# Designing a minibinder for long-chain-alcohol dehydrogenase 1

Target sequence: MDISRAITLHLPKRFEVGTGTAARLGDWVPEGARVLVIALPVTAAMVGKLGLKGSVTVFDAVQPEPKDTCLDAALAAARACRPDVIVGLGGGSVMDVAKLVAALWNSDQTLADVAGPNKVAQKGALLAQVATTAGTGSEGGIRALITSSETGMKVAVESPHLAADIAILDPELTMSVPPAITAATGVDALAHCVEAFTNINSHPLIDDYARMGIRLAGRFLQRAVEDGSDAEARAGMLLSSFYGGLCLGPVNTAAGHALAYPLGTRAGIPHGLSVALLFPNVLGFNAPARPEKTAEVLTALGLQASEDPETVVQGTRAYCTALGIKMSMQDHGAAEAELPGWAAEAHAIRRLMDNNPRDMSVGEVEAIYRAAF

Starting binder sequence: SKYEEHIKEAKKYLEENGLDSEKFFKMFGDELEEIAKEFEDNFEKFMFYFLYFVEFFEYSQYY

Structure prediction before any mutation:
Amino acid sequence: MDISRAITLHLPKRFEVGTGTAARLGDWVPEGARVLVIALPVTAAMVGKLGLKGSVTVFDAVQPEPKDTCLDAALAAARACRPDVIVGLGGGSVMDVAKLVAALWNSDQTLADVAGPNKVAQKGALLAQVATTAGTGSEGGIRALITSSETGMKVAVESPHLAADIAILDPELTMSVPPAITAATGVDALAHCVEAFTNINSHPLIDDYARMGIRLAGRFLQRAVEDGSDAEARAGMLLSSFYGGLCLGPVNTAAGHALAYPLGTRAGIPHGLSVALLFPNVLGFNAPARPEKTAEVLTALGLQASEDPETVVQGTRAYCTALGIKMSMQDHGAAEAELPGWAAEAHAIRRLMDNNPRDMSVGEVEAIYRAAF
Amino acid sequence: SKYEEHIKEAKKYLEENGLDSEKFFKMFGDELEEIAKEFEDNFEKFMFYFLYFVEFFEYSQYY
């Protein structure tokens, strides 16, 4: 890929990594700031760890699949307390709501006005993102997703105004995430990096971030699954997730995430599991188009380096199995009869499938599903 | 047993919130039973960990 090709990467203004950094958030916000913390019930218990000194209001009713009605309630809370600072304390759901509350609470724009790219006019509060899971990398991105309660479809908002002013990766806040969830969200983070790295639109700038994220997952993901109190491994996975998040705007994902989509929307398989189930076979499929990068991925994961599709699939499937993931779609409630319909749906997701380094027919999508079943 | 009571309360929570408890327990029942036994005498701690599984169960981020 030509290094002189133009590319834009939007970064958080301030990025803090390490044990105890969450407790210093109060040092990095304006003195006397009115703070609104967006949380889930489980993460609301962590608010006292943030070192916030001023007026603090907590909105802890974020749903895991946040709808526009949830956003409306969060906006109402923000309008009542008029925050100078909005803190997203949680995973991707929480951080996406926090992005939108920061953008909309003091604006005449509605969600409908800002749907799509580059329509957010302003940011109405300082946005601090405090990640408690290592997966989506939402704290590094400029995109937010909200489900429309009217249509049931996802509304995507993308803008530089959604970037975090402060992103905090403190491993202490991830240690209570159970092993099964650590494994699945960790493979999602890895897949963000791998799909950007092997992307038809890959760029040397983004390849550096993707490569770093892949190496961190290879070094630390299994350790974090085996011992949730391993601060170094938790920090490594938070950083891996953050790097994956940086890749999504400029380059995005490809077939791995496209193929995972029907598993979530049709079978209710959680996103990280859906991605993990398809990761080996999609990487193997893409190996002939990206042989050197594929071998580099396997090396970073501690596997026998290879360009051979069968060896790639077997090695990466073993990697996911070693994390405790059941690598059969059937084990997670997929029905064989549904696979042809899912293949047509995934293939139709052209915004992701067109990013894949190798064209994939509907029949090839179905073959991948059958290999993963 | 107390851990069985924890499981009953988790099932009730899912149903009260409109979530598919049968599908949820097919996916996570073994993990939750182990957590319920580990925290048999601490319902609050059981619920804390259970809520992580609820979040994970409902999460389908498109990106």

All structures and effects on binding described here are computational predictions, not measurements.

## Design 1

Assume the binder takes Lys11 to Glu, Asn17 to His, Met27 to Leu and Tyr52 to Phe. Lys11 and Asn17, in helix 1, make no lasting target contact. Met27, in helix 2, touches target Pro270, and Tyr52, in helix 3, covers target Val42, Ser176, Val177 and Pro178. Is binding predicted to drop?

Prediction: No, it stays about level, and the starting binder remains the parent sequence. Leu27 adds target His332, while Phe52 keeps tyrosine's partners, suggesting that the hydroxyl is dispensable here.

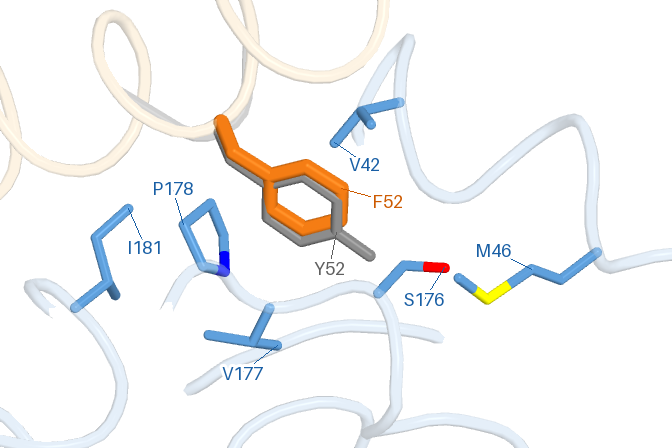
Tyr52 to Phe near target Val42, Ser176 and Pro178, with the old side chain gray, the new one orange and target residues blue. Throughout, dashed lines are the polar contacts of just the one model drawn; a bond that most other predictions lack is treated as absent in the text.

## Design 2

Glu31, in helix 2, grazes target Ala180; Glu55, in helix 3, meets target Leu40 and Pro64; and loop residue Ser60 hydrogen-bonds to target Glu65 and Lys154. Which direction does binding move with Glu31 to Lys, Tyr52 to Phe, Glu55 to Lys and Ser60 to Asp?

Prediction: Sharply downward, with no reliable bound structure. Phe52 is tolerated in design 1, so the charge changes are likelier causes. Asp60, for example, could repel target Glu65.

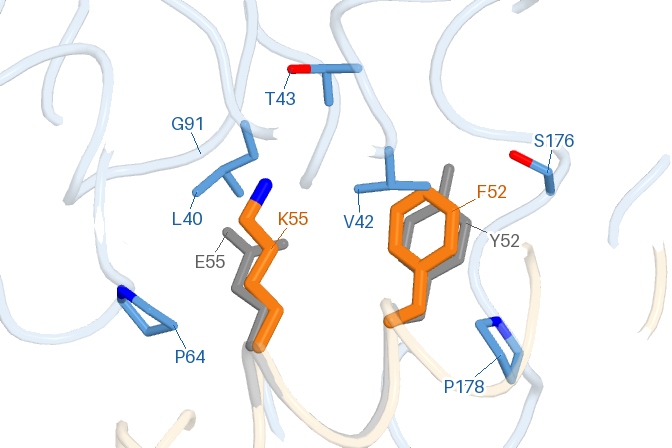
Tyr52 to Phe and Glu55 to Lys, overlaid on the parent's pose near target Leu40, Val42 and Pro64.

## Design 3

Would Glu55 to Asp alone, shortening the side chain that lies against target Leu40 and Pro64, be a gain or a loss for binding?

Prediction: Neither one, so the parent sequence stands. Asp55 keeps Leu40 and trades Pro64 for a hydrogen bond to target Ser93, changes that may roughly cancel.

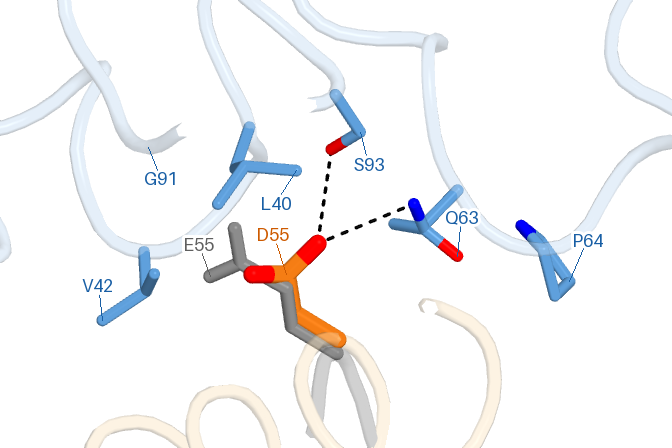
Glu55 to Asp near target Leu40, Pro64 and Ser93.

## Design 4

This design combines Glu31 to Asp, Phe53 to Leu, Val54 to Leu and Glu55 to Gln. In helix 3, Phe53 rests on target Pro178 and Ile181, while Val54 only brushes target Pro64. Is it a stronger or weaker binder than the parent sequence?

Prediction: Much weaker, and it cannot be placed convincingly on the target. Losing the ring at 53 or the charge at 55 could matter, but no mutation is isolated.

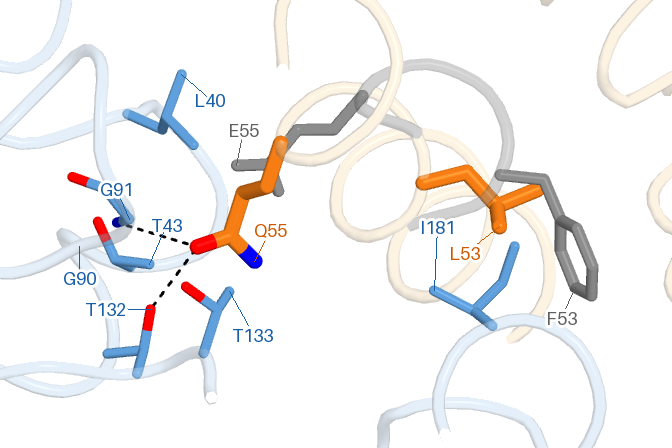
Glu55 to Gln and Phe53 to Leu, with target Leu40, Thr133 and Ile181.

## Design 5

Lys23, in helix 2, hydrogen-bonds to the backbone of target Ala267 and touches target Gly268. The terminal Tyr63 lies against target Arg143 and Leu248. With Lys23 to Gln and Tyr63 to Gln, is binding expected to drop?

Prediction: No, it rises, and this becomes the parent sequence. Gln23 keeps the hydrogen bond, so that bond evidently needs no positive charge. Gln63 shifts to target Tyr261, perhaps giving the tail a better fit. Either mutation could be responsible.

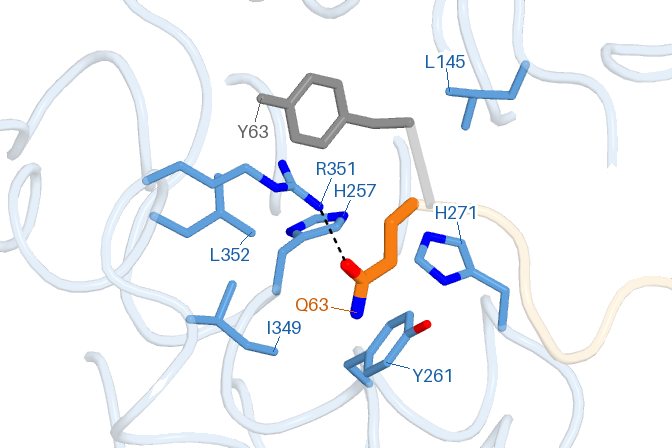
Tyr63 to Gln near target His257, Tyr261 and Leu352.

## Design 6

Tyr52 now also hydrogen-bonds to target Ser176. Loop residue Tyr59 touches target Pro64, Ser93 and Thr136 and pairs its backbone with target His271. Which way does binding move with Tyr52 to Thr, Phe53 to Met, Tyr59 to Phe and Gln63 to Trp?

Prediction: Far downward, leaving no dependable pose. Removing neighboring rings at 52 and 53 may uncover the nonpolar patch around target Pro178, though the loop mutations could contribute.

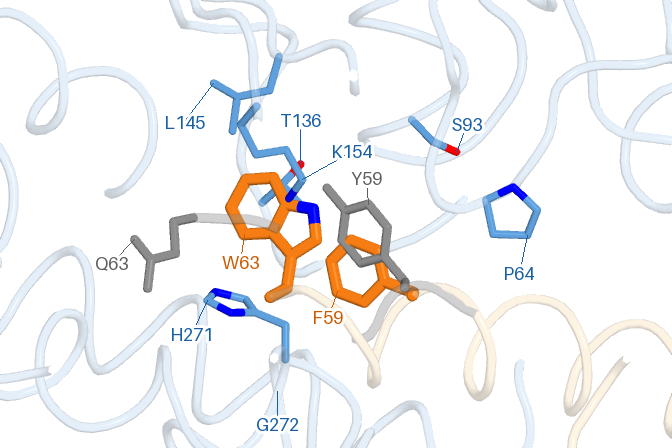
Gln63 to Trp and Tyr59 to Phe, overlaid on the parent's pose near target Thr136, Leu145 and His271.

## Design 7

Phe48, in helix 3, shares target Val42 and Ser176 with Tyr52, while Ser60 now sits against target Gly268. Would Phe48 to Gln, Tyr52 to Ala, Tyr59 to Thr and Ser60 to Trp be a gain or a loss?

Prediction: A large loss, with no credible complex. Replacing the rings at 48, 52 and 59 probably removes much of the buried surface, and tryptophan may crowd the loop.

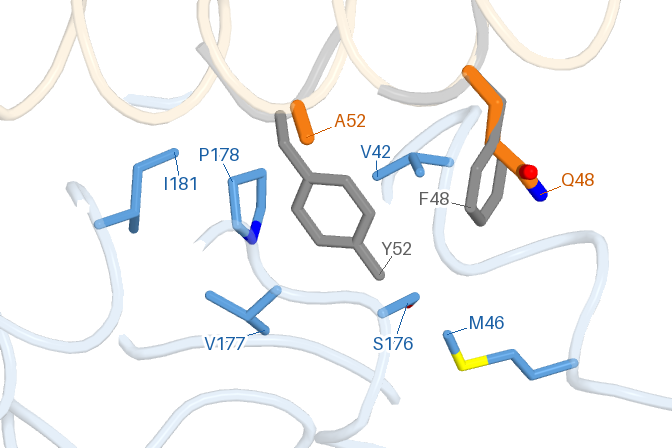
Tyr52 to Ala and Phe48 to Gln, overlaid on the parent's pose near target Val42, Ser176 and Pro178.

## Design 8

Glu55 still contacts target Leu40 and Pro64. Is the Glu55 to Tyr variant a stronger or weaker binder than the parent sequence?

Prediction: Far weaker, and its placement is uncertain. Since aspartate is tolerated in design 3, the site may need an acidic group, lack room for a ring, or both.

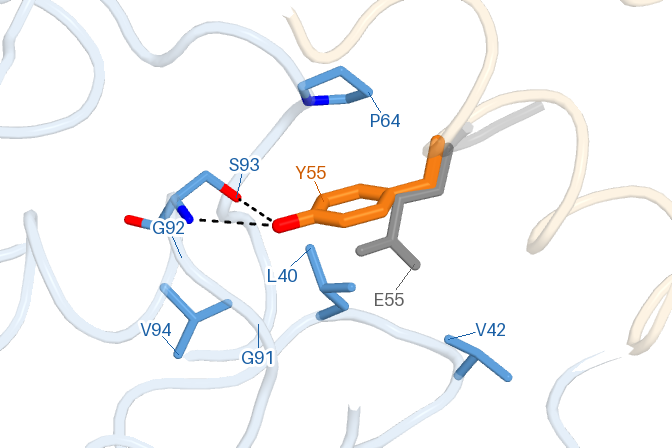
Glu55 to Tyr near target Leu40, Pro64 and Ser93.

## Design 9

In helix 3, Phe56 nestles among target Ile181, Ala184, Thr185, Pro270 and Leu273, and Glu58 touches target Pro64. Assume Phe56 to Trp and Glu58 to Lys are introduced. Is binding predicted to drop?

Prediction: Yes, steeply, and no trustworthy pose emerges. Tryptophan may be too large for this mostly nonpolar pocket, although the charge reversal at 58 cannot be excluded.

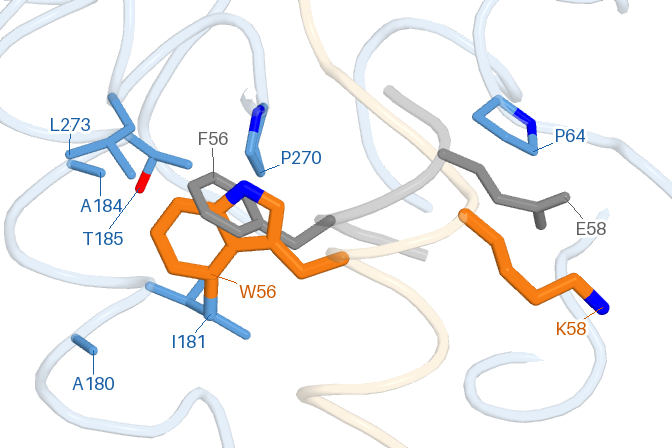
Phe56 to Trp and Glu58 to Lys, with target Pro64, Ile181, Ala184 and Pro270.

## Design 10

Gln23 bonds to the backbone of target Ala267, and Lys26, also in helix 2, skims target Asp331 and Gly333. Which direction does binding move with Gln23 to Pro, Lys26 to Ser, Glu55 to Asp and Ser60 to Ala?

Prediction: Strongly downward, without a well-defined complex. Proline is a plausible cause, since it cannot donate that hydrogen bond and tends to disrupt helices, but it is not tested alone.

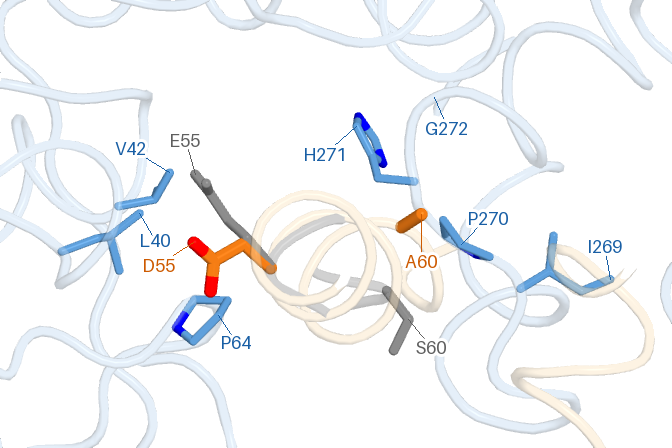
Ser60 to Ala and Glu55 to Asp, overlaid on the parent's pose near target Leu40, Pro64 and His271.

## Design 11

Loop residue Gln61 touches target Glu65 and Thr265, and its backbone bonds to target Lys154. Tyr52, Glu58 and Ser60 meet the target around Pro178, Pro64 and Gly268, respectively. Would Tyr52 to Leu, Glu58 to Gln, Ser60 to Gly and Gln61 to Gly be a gain or a loss?

Prediction: A gain, and all are carried forward. Leu52 retains only target Val42 and Pro178, and Gln58 stays on Pro64. The Gly60 backbone bonds to target Glu65 and His271, while Gly61 keeps the Lys154 bond. Glycine's flexibility may help the loop settle, though the credit cannot be divided.

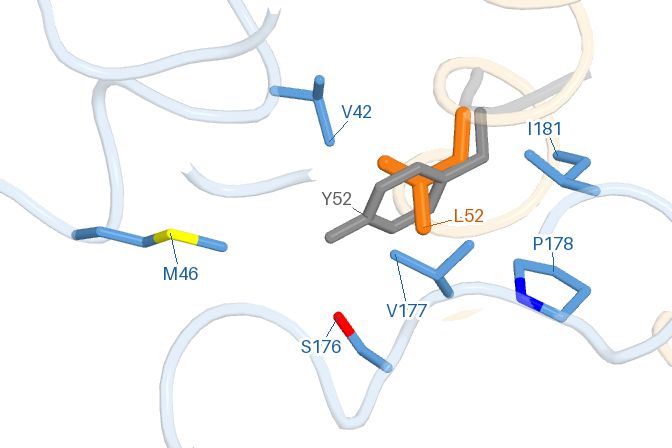
Tyr52 to Leu near target Val42, Ser176 and Pro178.

## Design 12

Loop residue Tyr62 now lies on target Thr136 and Ser138 and hydrogen-bonds to the backbone of target Arg143. Does Tyr62 to Asn make a stronger or weaker binder?

Prediction: Stronger, giving a new parent sequence. Asn62 gives up those partners and touches target Leu145. The contacts alone do not explain the gain; a smaller side chain may let the tail lie more comfortably.

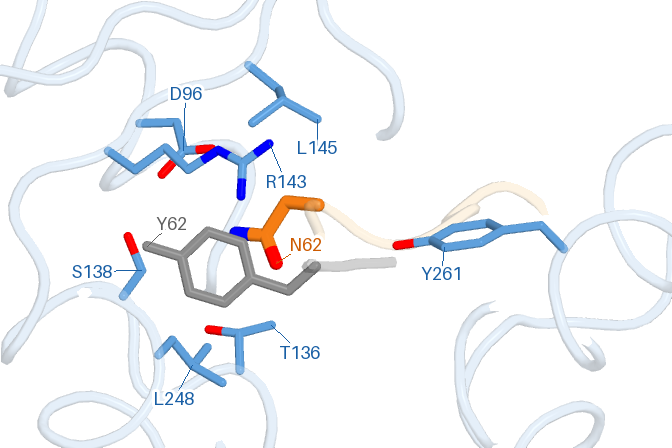
Tyr62 to Asn near target Thr136, Arg143 and Leu145.

## Design 13

Phe28, in helix 2, makes only glancing contact with target Pro270. If Phe28 to Tyr is introduced, is binding expected to drop?

Prediction: Yes, greatly. Tyr28 still just grazes Pro270, but binder Phe56 loses target Ala184 and Pro270 and meets target Thr133, while binder Glu31 gains a bond to the backbone of target Ala180. The added hydroxyl seems to act indirectly, unseating Phe56.

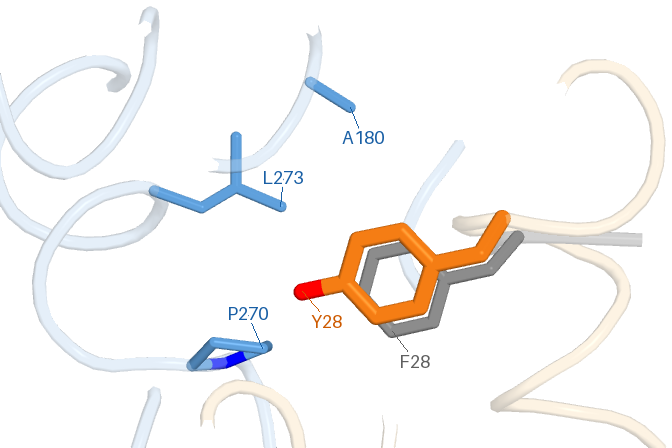
Phe28 to Tyr near target Ala180, Pro270 and Leu273.

## Design 14

In the parent sequence, Phe56 occupies the pocket between target Ile181 and Pro270. Which way does binding move with Phe56 to Leu?

Prediction: Far downward, with no reliable bound arrangement. Leucine is also hydrophobic, so this lone mutation suggests that the pocket needs the size and flat shape of the phenyl ring.

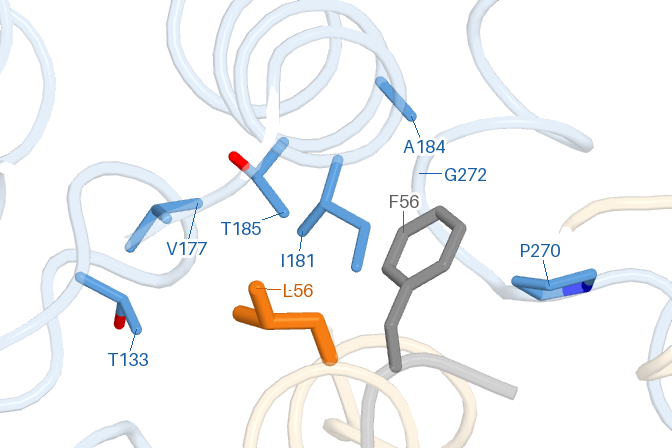
Phe56 to Leu near target Ile181, Ala184, Thr185 and Pro270.

## Design 15

Leu51, in helix 3, leans on target Val42. Would Leu51 to Val, together with Phe56 to Met in the pocket, be a gain or a loss?

Prediction: A heavy loss, and the binder finds no convincing position. Flexible methionine may be a poor substitute for the ring, and the shorter valine may also loosen contact with Val42.

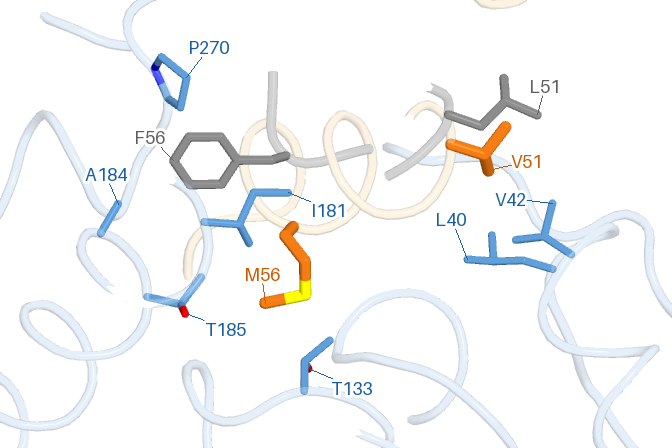
Phe56 to Met and Leu51 to Val, with target Val42, Ile181 and Pro270.

## Design 16

Gln23 meets target Ala267 and Gly268, Met27 touches target Ile269, Pro270 and His332, and Asn62 rests on target Leu145. Do Gln23 to Thr, Met27 to Tyr, Phe56 to Ile and Asn62 to Thr make a stronger or weaker binder?

Prediction: Much weaker, lacking a dependable pose. Losing the Phe56 ring could be enough, so this says little about the other mutations.

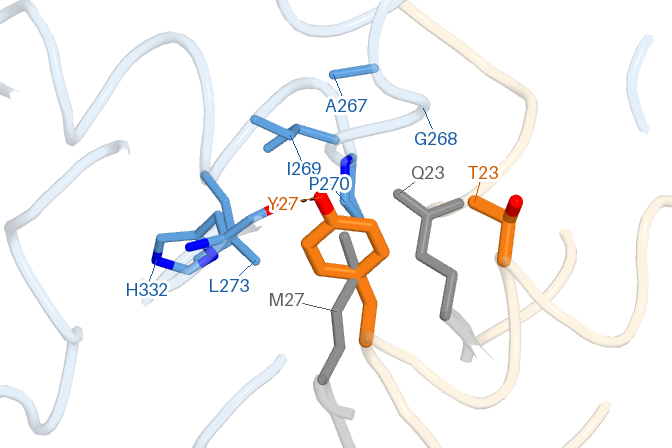
Met27 to Tyr and Gln23 to Thr near target Ala267, Pro270 and His332.

## Design 17

Met27 lies by target Pro270, Glu31 on target Ala180, Leu52 on target Pro178, and Phe53 on target Pro178 and Ile181. Assume Met27 to Ile, Glu31 to Asp, Leu52 to Tyr and Phe53 to Tyr are introduced. Is binding predicted to drop?

Prediction: No, it rises, and all are kept. Tyr52 again spans target Val42, Ser176, Val177 and Pro178, and Tyr53 keeps phenylalanine's partners. Ile27 retains only Pro270, and Asp31 scarcely reaches Ala180. Elsewhere, binder Gln23 bonds to the backbone of target His332, Phe28 settles onto Pro270, and Gln63 reaches target Thr253. Restored aromatic coverage may help, but no mutation is isolated.

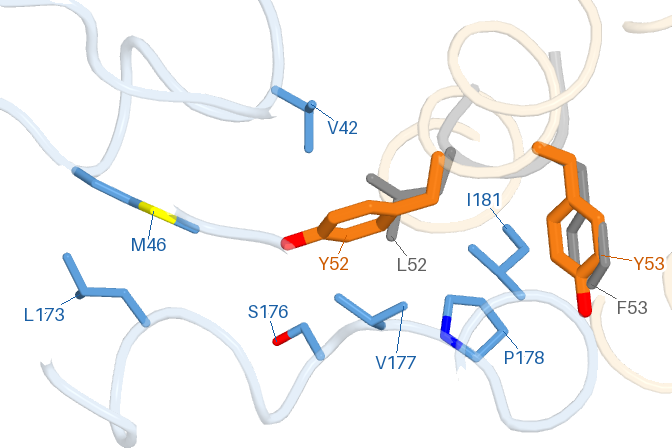
Leu52 to Tyr and Phe53 to Tyr near target Val42, Ser176, Pro178 and Ile181.

## The best design

Design 17 is the best overall, with a confidently modelled interface and far better predicted binding than the starting binder.

Final sequence: SKYEEHIKEAKKYLEENGLDSEQFFKIFGDDLEEIAKEFEDNFEKFMFYFLYYVEFFQYGGNQ

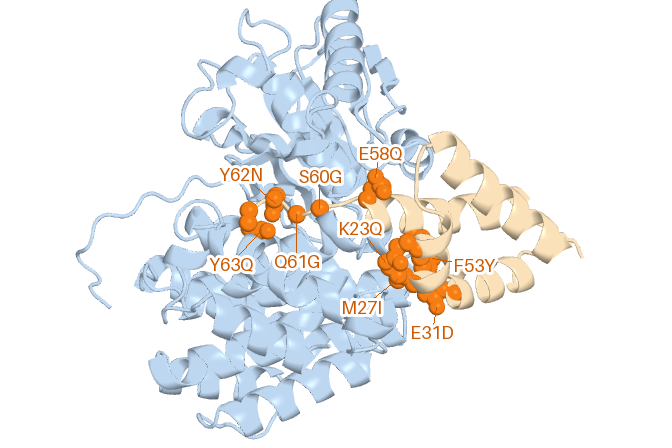
The final complex, with the target pale blue, the binder pale orange and side chains that differ from the start as orange spheres.

## What this target wants

The predictions favor a hydrophobic face on binder helix 3, anchored by Phe56 among target Ile181, Ala184, Thr185 and Pro270. Every design replacing it fares much worse, although only leucine is tested alone. Phe48, Leu51, Tyr52 and Tyr53 cover the neighboring target surface formed by Val42, Ser176 and Pro178. Position 52 also accepts phenylalanine or leucine, while position 55 appears to suit an acidic side chain.

On binder helix 2, the models favor a hydrogen-bond donor such as Gln23 for the target backbone near Ala267, with nonpolar residues at 27 and 28 against target Pro270.

In the binder's tail, Tyr59 pairs its backbone with target His271, followed by flexible glycines and the polar Asn62 and Gln63. Gln63 ultimately hydrogen-bonds to target His192 and Tyr261.

The clearest mutations to avoid, each predicted to weaken binding greatly on its own, are Phe28 to Tyr, Glu55 to Tyr and Phe56 to Leu.